The starting design was a nanobody (VHH), modelled against an HK97 family phage prohead protease from Clostridium perfringens, possibly a single domain of it. All structures and binding changes described here were predicted computationally, not observed. Numbering is sequential along each chain rather than by an antibody scheme.

Target sequence: MEIRKLEDGSIELFGYVNISERNSKLLHENGMRFREQIKKGAWKRAIERNDDIKLLLNHSWDKIYGSTNEDLRLYEDNIGARFSIRTNNEELIKHAENNDFKGLSFAFRCNDDEYINDKGYKLRYVKDMDVSEVSLLTVEPAYDGCLVEMRDKDGNALETRDYKLELEETREETQDFSIIEKEIEILKLKAI

Starting design: QVQLQESGGGLVQAGGSLRLSCAGSGRTSSLAAMAWFRQAPGKEREFVSSIYLKSGNTVYRDSVKGRFTIARDNAANAVYLQMNSLKPEDTAVYYCAAREKFEDYGYWGQGTQVTVSS

Folding the sequences together gives this model.
């Protein structure tokens, strides 16, 4: 996440809420192990369908920092869902200046998905979704992708995805020991 | 293509009140937000309050929260800043500003002086 200070005391924040077509951490839900990707186009359609996606603090509807109807710019590029917000909100500015943000998140309702089997776990493709909010997080996301079941007013399930900030580079995820073991095994095979 | 005219400044004793007005003219239908900024002598211009013209949502600088109230009159293309419990540190030239969606504030008034005496 990048921060730009402006002459009038406001700031601009920039970042990616989600990287399209990038496998998630291994998730565990309803007895199933799976990884997930948001397919390209899913964010673009979600943003086109909802012109009032909110930027929240920690998923709290009491803490709205902006919306796509106002100062939140949200769009899909060739990397993923990028946001920017220009703000004079002093709470948001203080959090940004203090480096309080530990993650980014969004909540969505899946409209179309597909699961395939891949090497002992399932890979989920989210092909279409509705998004109501994106969030800045001041609490570090749980590693296991702890999913809280939420429902909208019509009883439909909502899904949330919390991600650590890009600030620490990209290095967060390959801590899976099984991945390291597979890499070692591949190297042994290639040495023959 | 947007002109902004402030009014309502003046001299007031500490603890008093003033109401600033900003009338907009020209192509105001494209505006997304209007705001008040202030600049004290020798200081940088600082944000005071803003209002989103469509939603009515407001933002306040912490030091004025609870004392100042921004309001809009969309039919009159105007915004107001009600300033209560004024303090000497509120002394400044107050500027009305406006912007379009996603833009920096690009339209500014001439400013109106507010002086708060002890």
């Amino acid at each position: 996440m990048e921060i730009r200070k402006l002459e009038d005391g406001s700031i601009e924040l920039f970042g990616y809420v989600n990287i399209s077509e990038r496998n998630s951490k291994l998730l565990h839900e309803n007895g199933m192990r799976f990884r997930e990707q948001i397919k390209k186009g899913a964010w673009k359609r979600a943003i086109e369908r909802n012109d009032d996606i909110k930027l929240l603090l920690n998923h709290s509807w009491d803490k709205i920092y902006g919306s796509t109807n106002e100062d939140l710019r949200l769009y899909e590029d060739n990397i993923g869902a990028r946001f920017s917000i220009r703000t004079n909100n002093e709470e948001l500015i203080k959090h940004a200046e203090n480096n309080d943000f530990k993650g980014l998140s969004f909540a969505f309702r899946c409209n179309d998905d597909e699961y395939i089997n891949d090497k002992g776990y399932k890979l989920r493709y989210v092909k279409d979704m509705d998004v109501s909010e994106v969030s800045l997080l001041t609490v570090e996301p749980a590693y296991d992708g702890c999913l809280v079941e939420m429902r909208d007013k019509d009883g439909n399930a909502l899904e949330t995805r919390d991600y650590k900030l890009e600030l620490e580079e990209t290095r967060e995820e390959t801590q899976d020991f099984s991945i390291i073991e597979k890499e070692i095994e591949i190297l042994k095979l290639k040495a023959i | 293509q947007v002109q902004l005219q402030e009014s309502g400044g003046g001299l007031v004793q500490a603890g008093g009140s003033l109401r600033l007005s900003c009338a907009g003219s020209g192509r105001t239908s494209s505006l997304a937000a209007m705001a008040w900024f202030r600049q004290a002598p020798g200081k940088e211009r600082e944000f005071v309050s803003s209002i989103y013209l469509k939603s009515g949502n407001t933002v306040y600088r912490d030091s004025v929260k609870g004392r100042f109230t921004i309001a809009r009159d969309n039919a009159a293309n105007a915004v107001y800043l009600q300033m209560n419990s004024l303090k000497p540190e509120d002394t400044a030239v107050y500027y009305c500003a406006a912007r379009e969606k996603f833009e920096d504030y690009g339209y500014w008034g001439q400013g109106t002086q507010v002086t708060v005496s002890s």

The binder's CDR2 and CDR3 converged on an acidic target loop bearing Glu70 and Asp71, and CDR3 also reached target Arg73 and Arg86. From the framework, Phe37 and Phe47 rested on target Asp8 and Asn88, while Asp62 paired with target Lys94.

The first design was Y52W+Y105T. In CDR2, Tyr52 had lain against target Glu70 and Asp71, hydrogen-bonding to the latter; in CDR3, Tyr105 had rested on target Arg86. Together the changes greatly decreased predicted affinity. No reliable pose emerged, and neither change could be singled out.

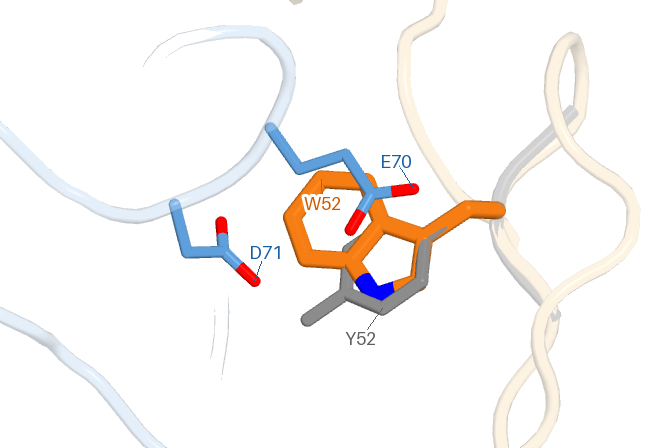
Y52W laid onto the earlier pose beside Glu70 and Asp71, with the old side chain gray, the new one orange and target residues blue. The close-ups each come from a single predicted structure, whose polar contacts are dashed; only those that persist from model to model count as bonds in the text.

N57R+Y105W, also made on the starting design, replaced Tyr105 and a CDR2 asparagine hydrogen-bonded to target Glu70. With this pair, predicted binding rose sharply. Arg57 formed salt bridges with both Glu70 and Asp71, and Trp105 hydrogen-bonded to target Asn88. Binder Phe102 gained target Leu72, while Arg99 lost its bridge to Asp71. A long cation plausibly suited the acidic loop, although the two changes shared the credit. This design became the current lead.

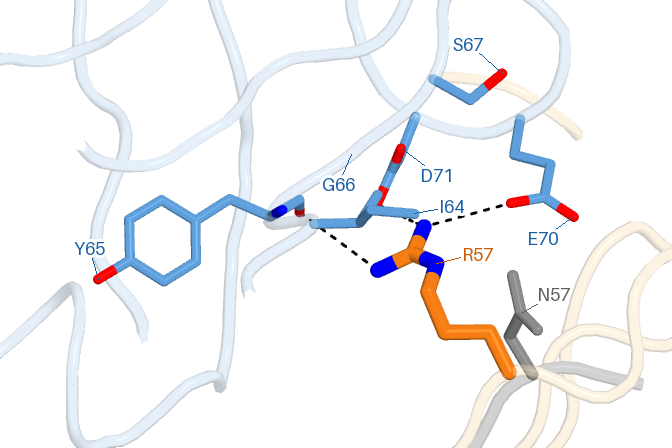
N57R with target Ile64 to Ser67, Glu70 and Asp71.

Y52R exchanged the ring lying on target Glu70 and Asp71 for another arginine. What happened to predicted binding was that it fell steeply. Arg52 bridged both acids, but the binder shifted and lost contacts with target Asn88, Asn89 and Glu90. The added charge pairing apparently could not compensate for losing the tyrosine and the original seating.

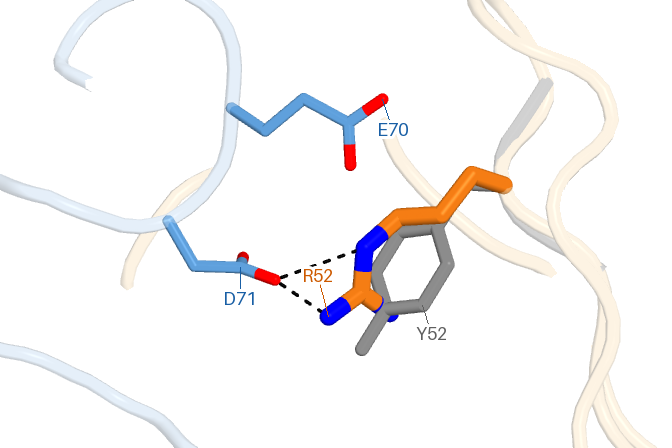
Y52R beside target Glu70 and Asp71, with the old binder laid onto the new pose.

K101Y replaced a CDR3 lysine that lay along target Asn69 and Glu70. Under this change, modelled affinity moved far downward. Tyr101 touched only Glu70, the pose shifted, and binder Arg57 lost its bridge to Asp71. A flexible cation probably fitted this acidic edge better than a rigid ring.

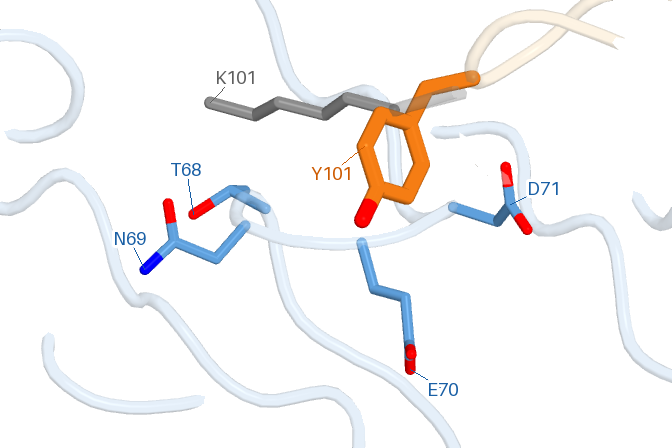
K101Y with target Thr68, Asn69, Glu70 and Asp71.

Y52V+R57D altered two binder residues that each engaged target Glu70 and Asp71. The pair decreased computed affinity severely, leaving no dependable pose. An aspartate would be expected to repel those acids, but the tyrosine had been removed as well.

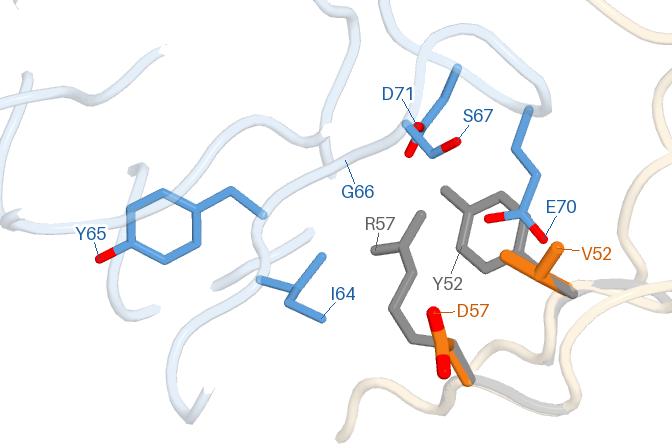
Y52V+R57D laid onto the earlier pose, near target Ile64 to Ser67, Glu70 and Asp71.

S55L removed a CDR2 serine that hydrogen-bonded to target Glu70. When it was made, predicted binding dropped a long way. Leu55 leaned on target Asn69 instead, and CDR3 contacts with Asn69, Leu72 and Arg86 loosened. Leucine's side chain cannot hydrogen-bond, and its bulk may have disturbed the neighbouring loop.

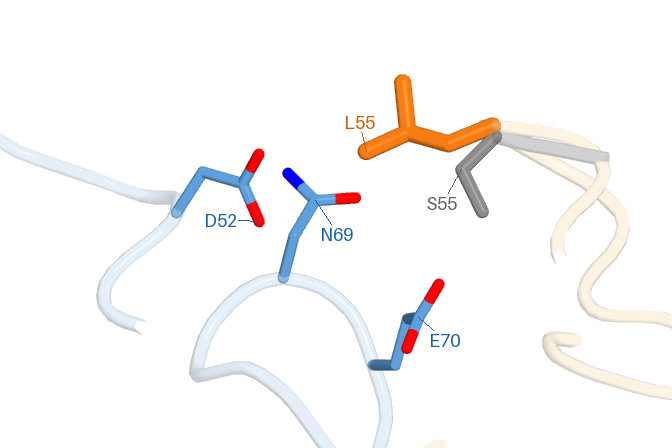
S55L near target Asp52, Asn69 and Glu70, with the old binder laid onto the new pose.

Y52S put a small hydroxyl side chain in place of the ring spanning target Glu70 and Asp71. The predicted effect on binding was a decline. Ser52 touched and hydrogen-bonded to Glu70 but seemed too short to reach Asp71.

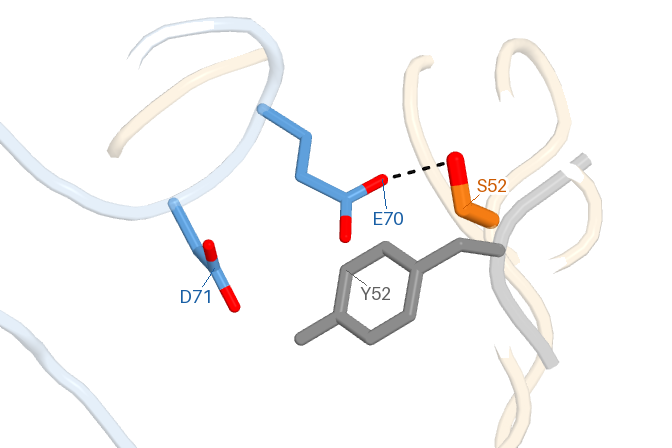
Y52S beside target Glu70 and Asp71.

Y52T offered the same two acids a branched hydroxyl side chain in place of tyrosine. Under it, computed affinity moved downward. Thr52 likewise engaged only Glu70, and binder Phe37 left target Asp8. New contacts from binder Lys54 and Arg57 evidently did not make up the difference.

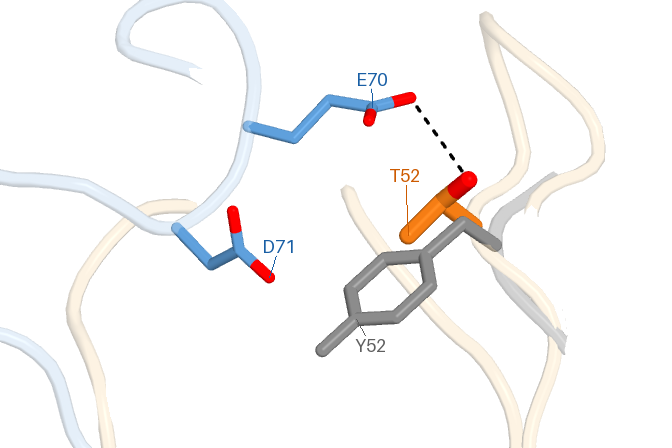
Y52T beside target Glu70 and Asp71.

R99D reversed the charge of a CDR3 arginine that, in the current lead, only grazed target Asp71 and Arg86. The change greatly decreased predicted affinity, and no convincing pose was found. Such faint contacts did not explain the loss, though repulsion from Asp71 or an altered loop shape might.

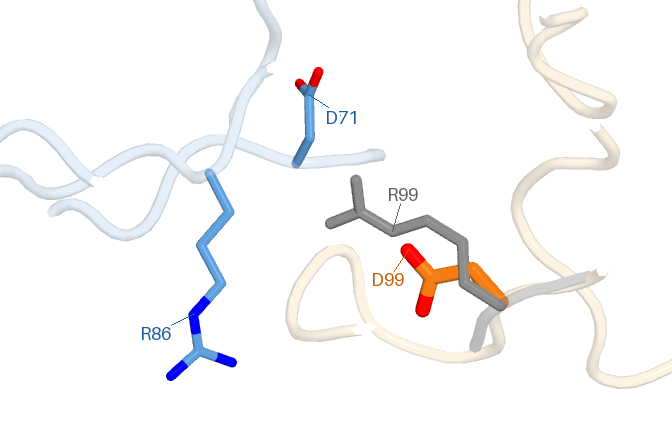
R99D laid onto the earlier pose, near target Asp71 and Arg86.

Y52F+R57F placed phenylalanines at two positions that had made polar bonds to the target's Glu70–Asp71 pair. With both in place, modelled binding fell drastically. The pose was uncertain; the hydroxyl and the positive charge had gone together, so their contributions could not be separated.

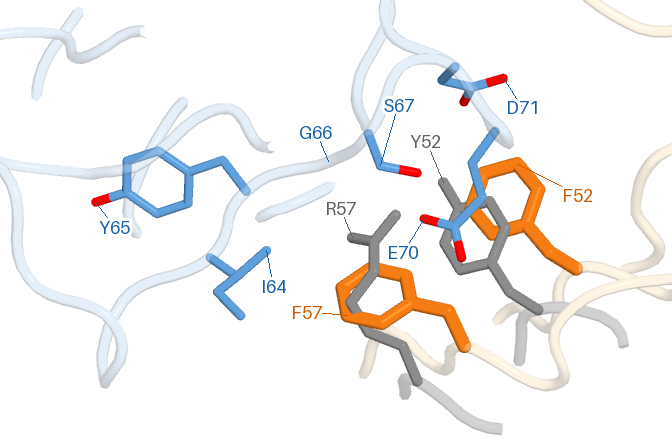
Y52F+R57F with target Ile64 to Ser67, Glu70 and Asp71.

V59Y enlarged a CDR2 valine that rested on target Asn89. What followed was a fall in predicted binding. Tyr59 kept that contact and hydrogen-bonded to the backbone of target Ile64 and Tyr65, while binder Phe37 lost Asp8. The ring may have been too bulky, but the contacts gave no clear explanation.

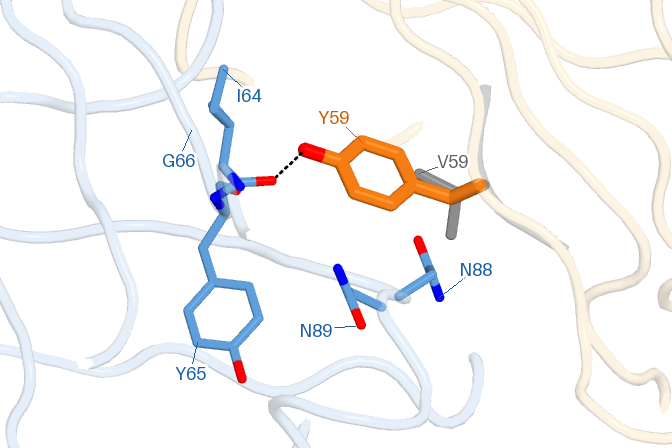
V59Y with target Ile64, Tyr65, Gly66, Asn88 and Asn89.

Y52G+V59A trimmed the side chains covering target Glu70, Asp71 and Asn89. Under this pair, computed affinity moved sharply downward. Gly52 scarcely met Glu70, and Ala59 had no lasting target contact. Lost packing at either site, or both, was the likely cause.

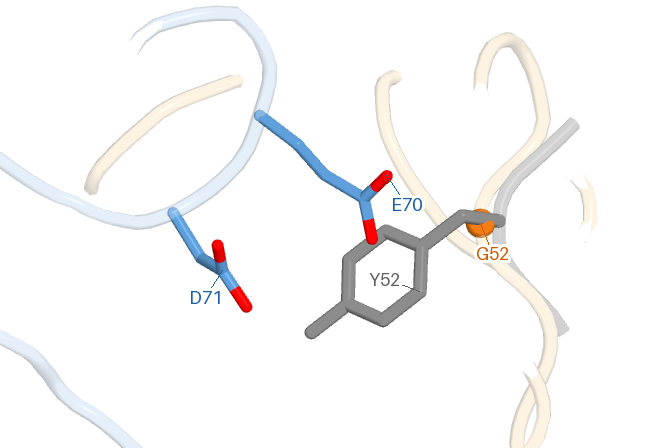
Y52G beside target Glu70 and Asp71.

S55N substituted an amide for the serine hydroxyl bonded to target Glu70. The change decreased the binder's predicted affinity. Asn55 kept a bond to Glu70, but Arg99 took over the Asp71 bridge from Arg57, and Phe102 lost target Leu72. As with leucine, extra size seemed to unsettle the neighbours.

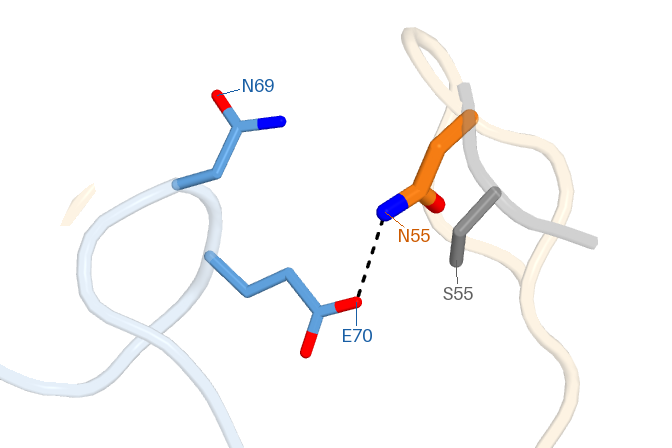
S55N with target Asn69 and Glu70.

Y52L set an aliphatic side chain where tyrosine had contacted target Glu70 and Asp71. With leucine there, modelled binding went down. Leu52 touched Glu70 alone, suggesting that hydrophobic bulk could not replace tyrosine's reach and its bond to Asp71.

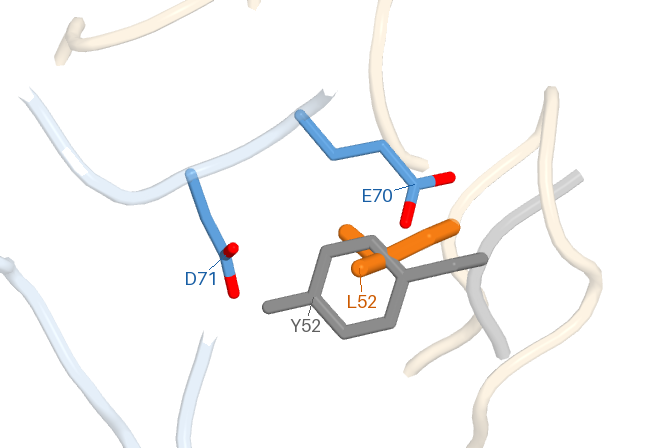
Y52L beside target Glu70 and Asp71.

R57S+D104F removed the salt bridges from Arg57 to target Glu70 and Asp71, and from CDR3 Asp104 to target Arg86. The result for predicted binding was a decrease. Ser57 hydrogen-bonded to Glu70, and Phe104 lay against target Leu6 and Arg86. These neutral contacts apparently fell short of the charge pairs, though neither change was isolated.

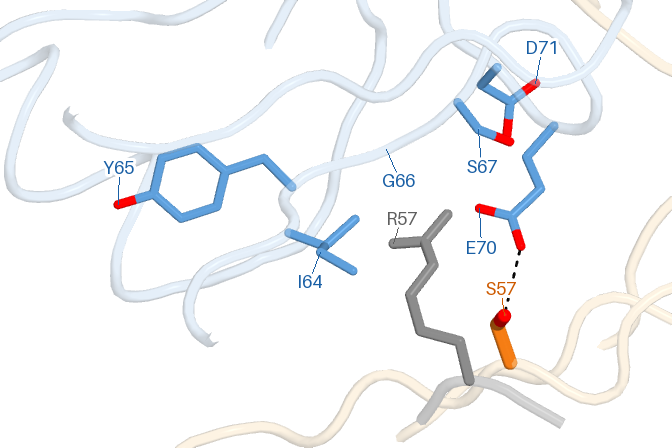
R57S with target Ile64 to Ser67, Glu70 and Asp71.

V59D introduced a carboxylate where valine had rested on target Asn89. Under this change, predicted affinity moved strongly upward. Asp59 retained the packing and added a hydrogen bond to Asn89, probably because a compact acceptor complemented that amide without crowding it. The change was kept.

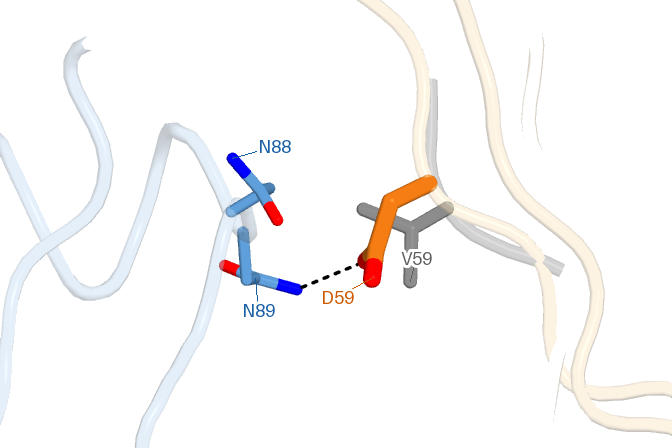
V59D with target Asn88 and Asn89.

The best design overall thus carried N57R+V59D+Y105W. Its modelled interface was well defined, and it was predicted to bind far better than the starting design.

Final design: QVQLQESGGGLVQAGGSLRLSCAGSGRTSSLAAMAWFRQAPGKEREFVSSIYLKSGRTDYRDSVKGRFTIARDNAANAVYLQMNSLKPEDTAVYYCAAREKFEDWGYWGQGTQVTVSS

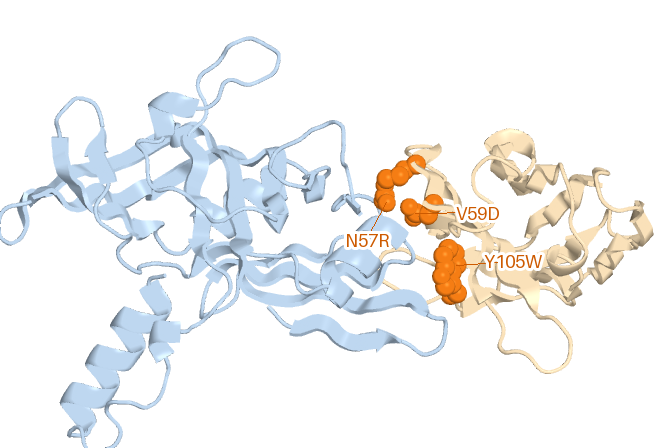
The whole final complex, with the target pale blue, the binder pale orange and side chains differing from the start as orange spheres.

The predictions favored a binder that surrounded target Glu70 and Asp71 with hydrogen-bond donors and well-placed cations: tyrosine at position 52 to span both acids, a small serine at 55, arginine at 57 and lysine at 101. Arg99 was worth retaining despite its sparse contacts, and Phe102, never varied, covered target Glu70 through Arg73. Beyond that loop, the predictions favored a compact acceptor, Asp59, against target Asn89. Asp104 paired with target Arg86 and Trp105 bonded to Asn88, although these, like Arg57, were only tested alongside other changes.

The predictions disfavored every replacement tried for Tyr52, larger residues at 55, tyrosine at 59 or 101, and negative charge near the acidic loop. Even a new salt bridge or hydrogen bond was no predicted advantage when established contacts were lost with it.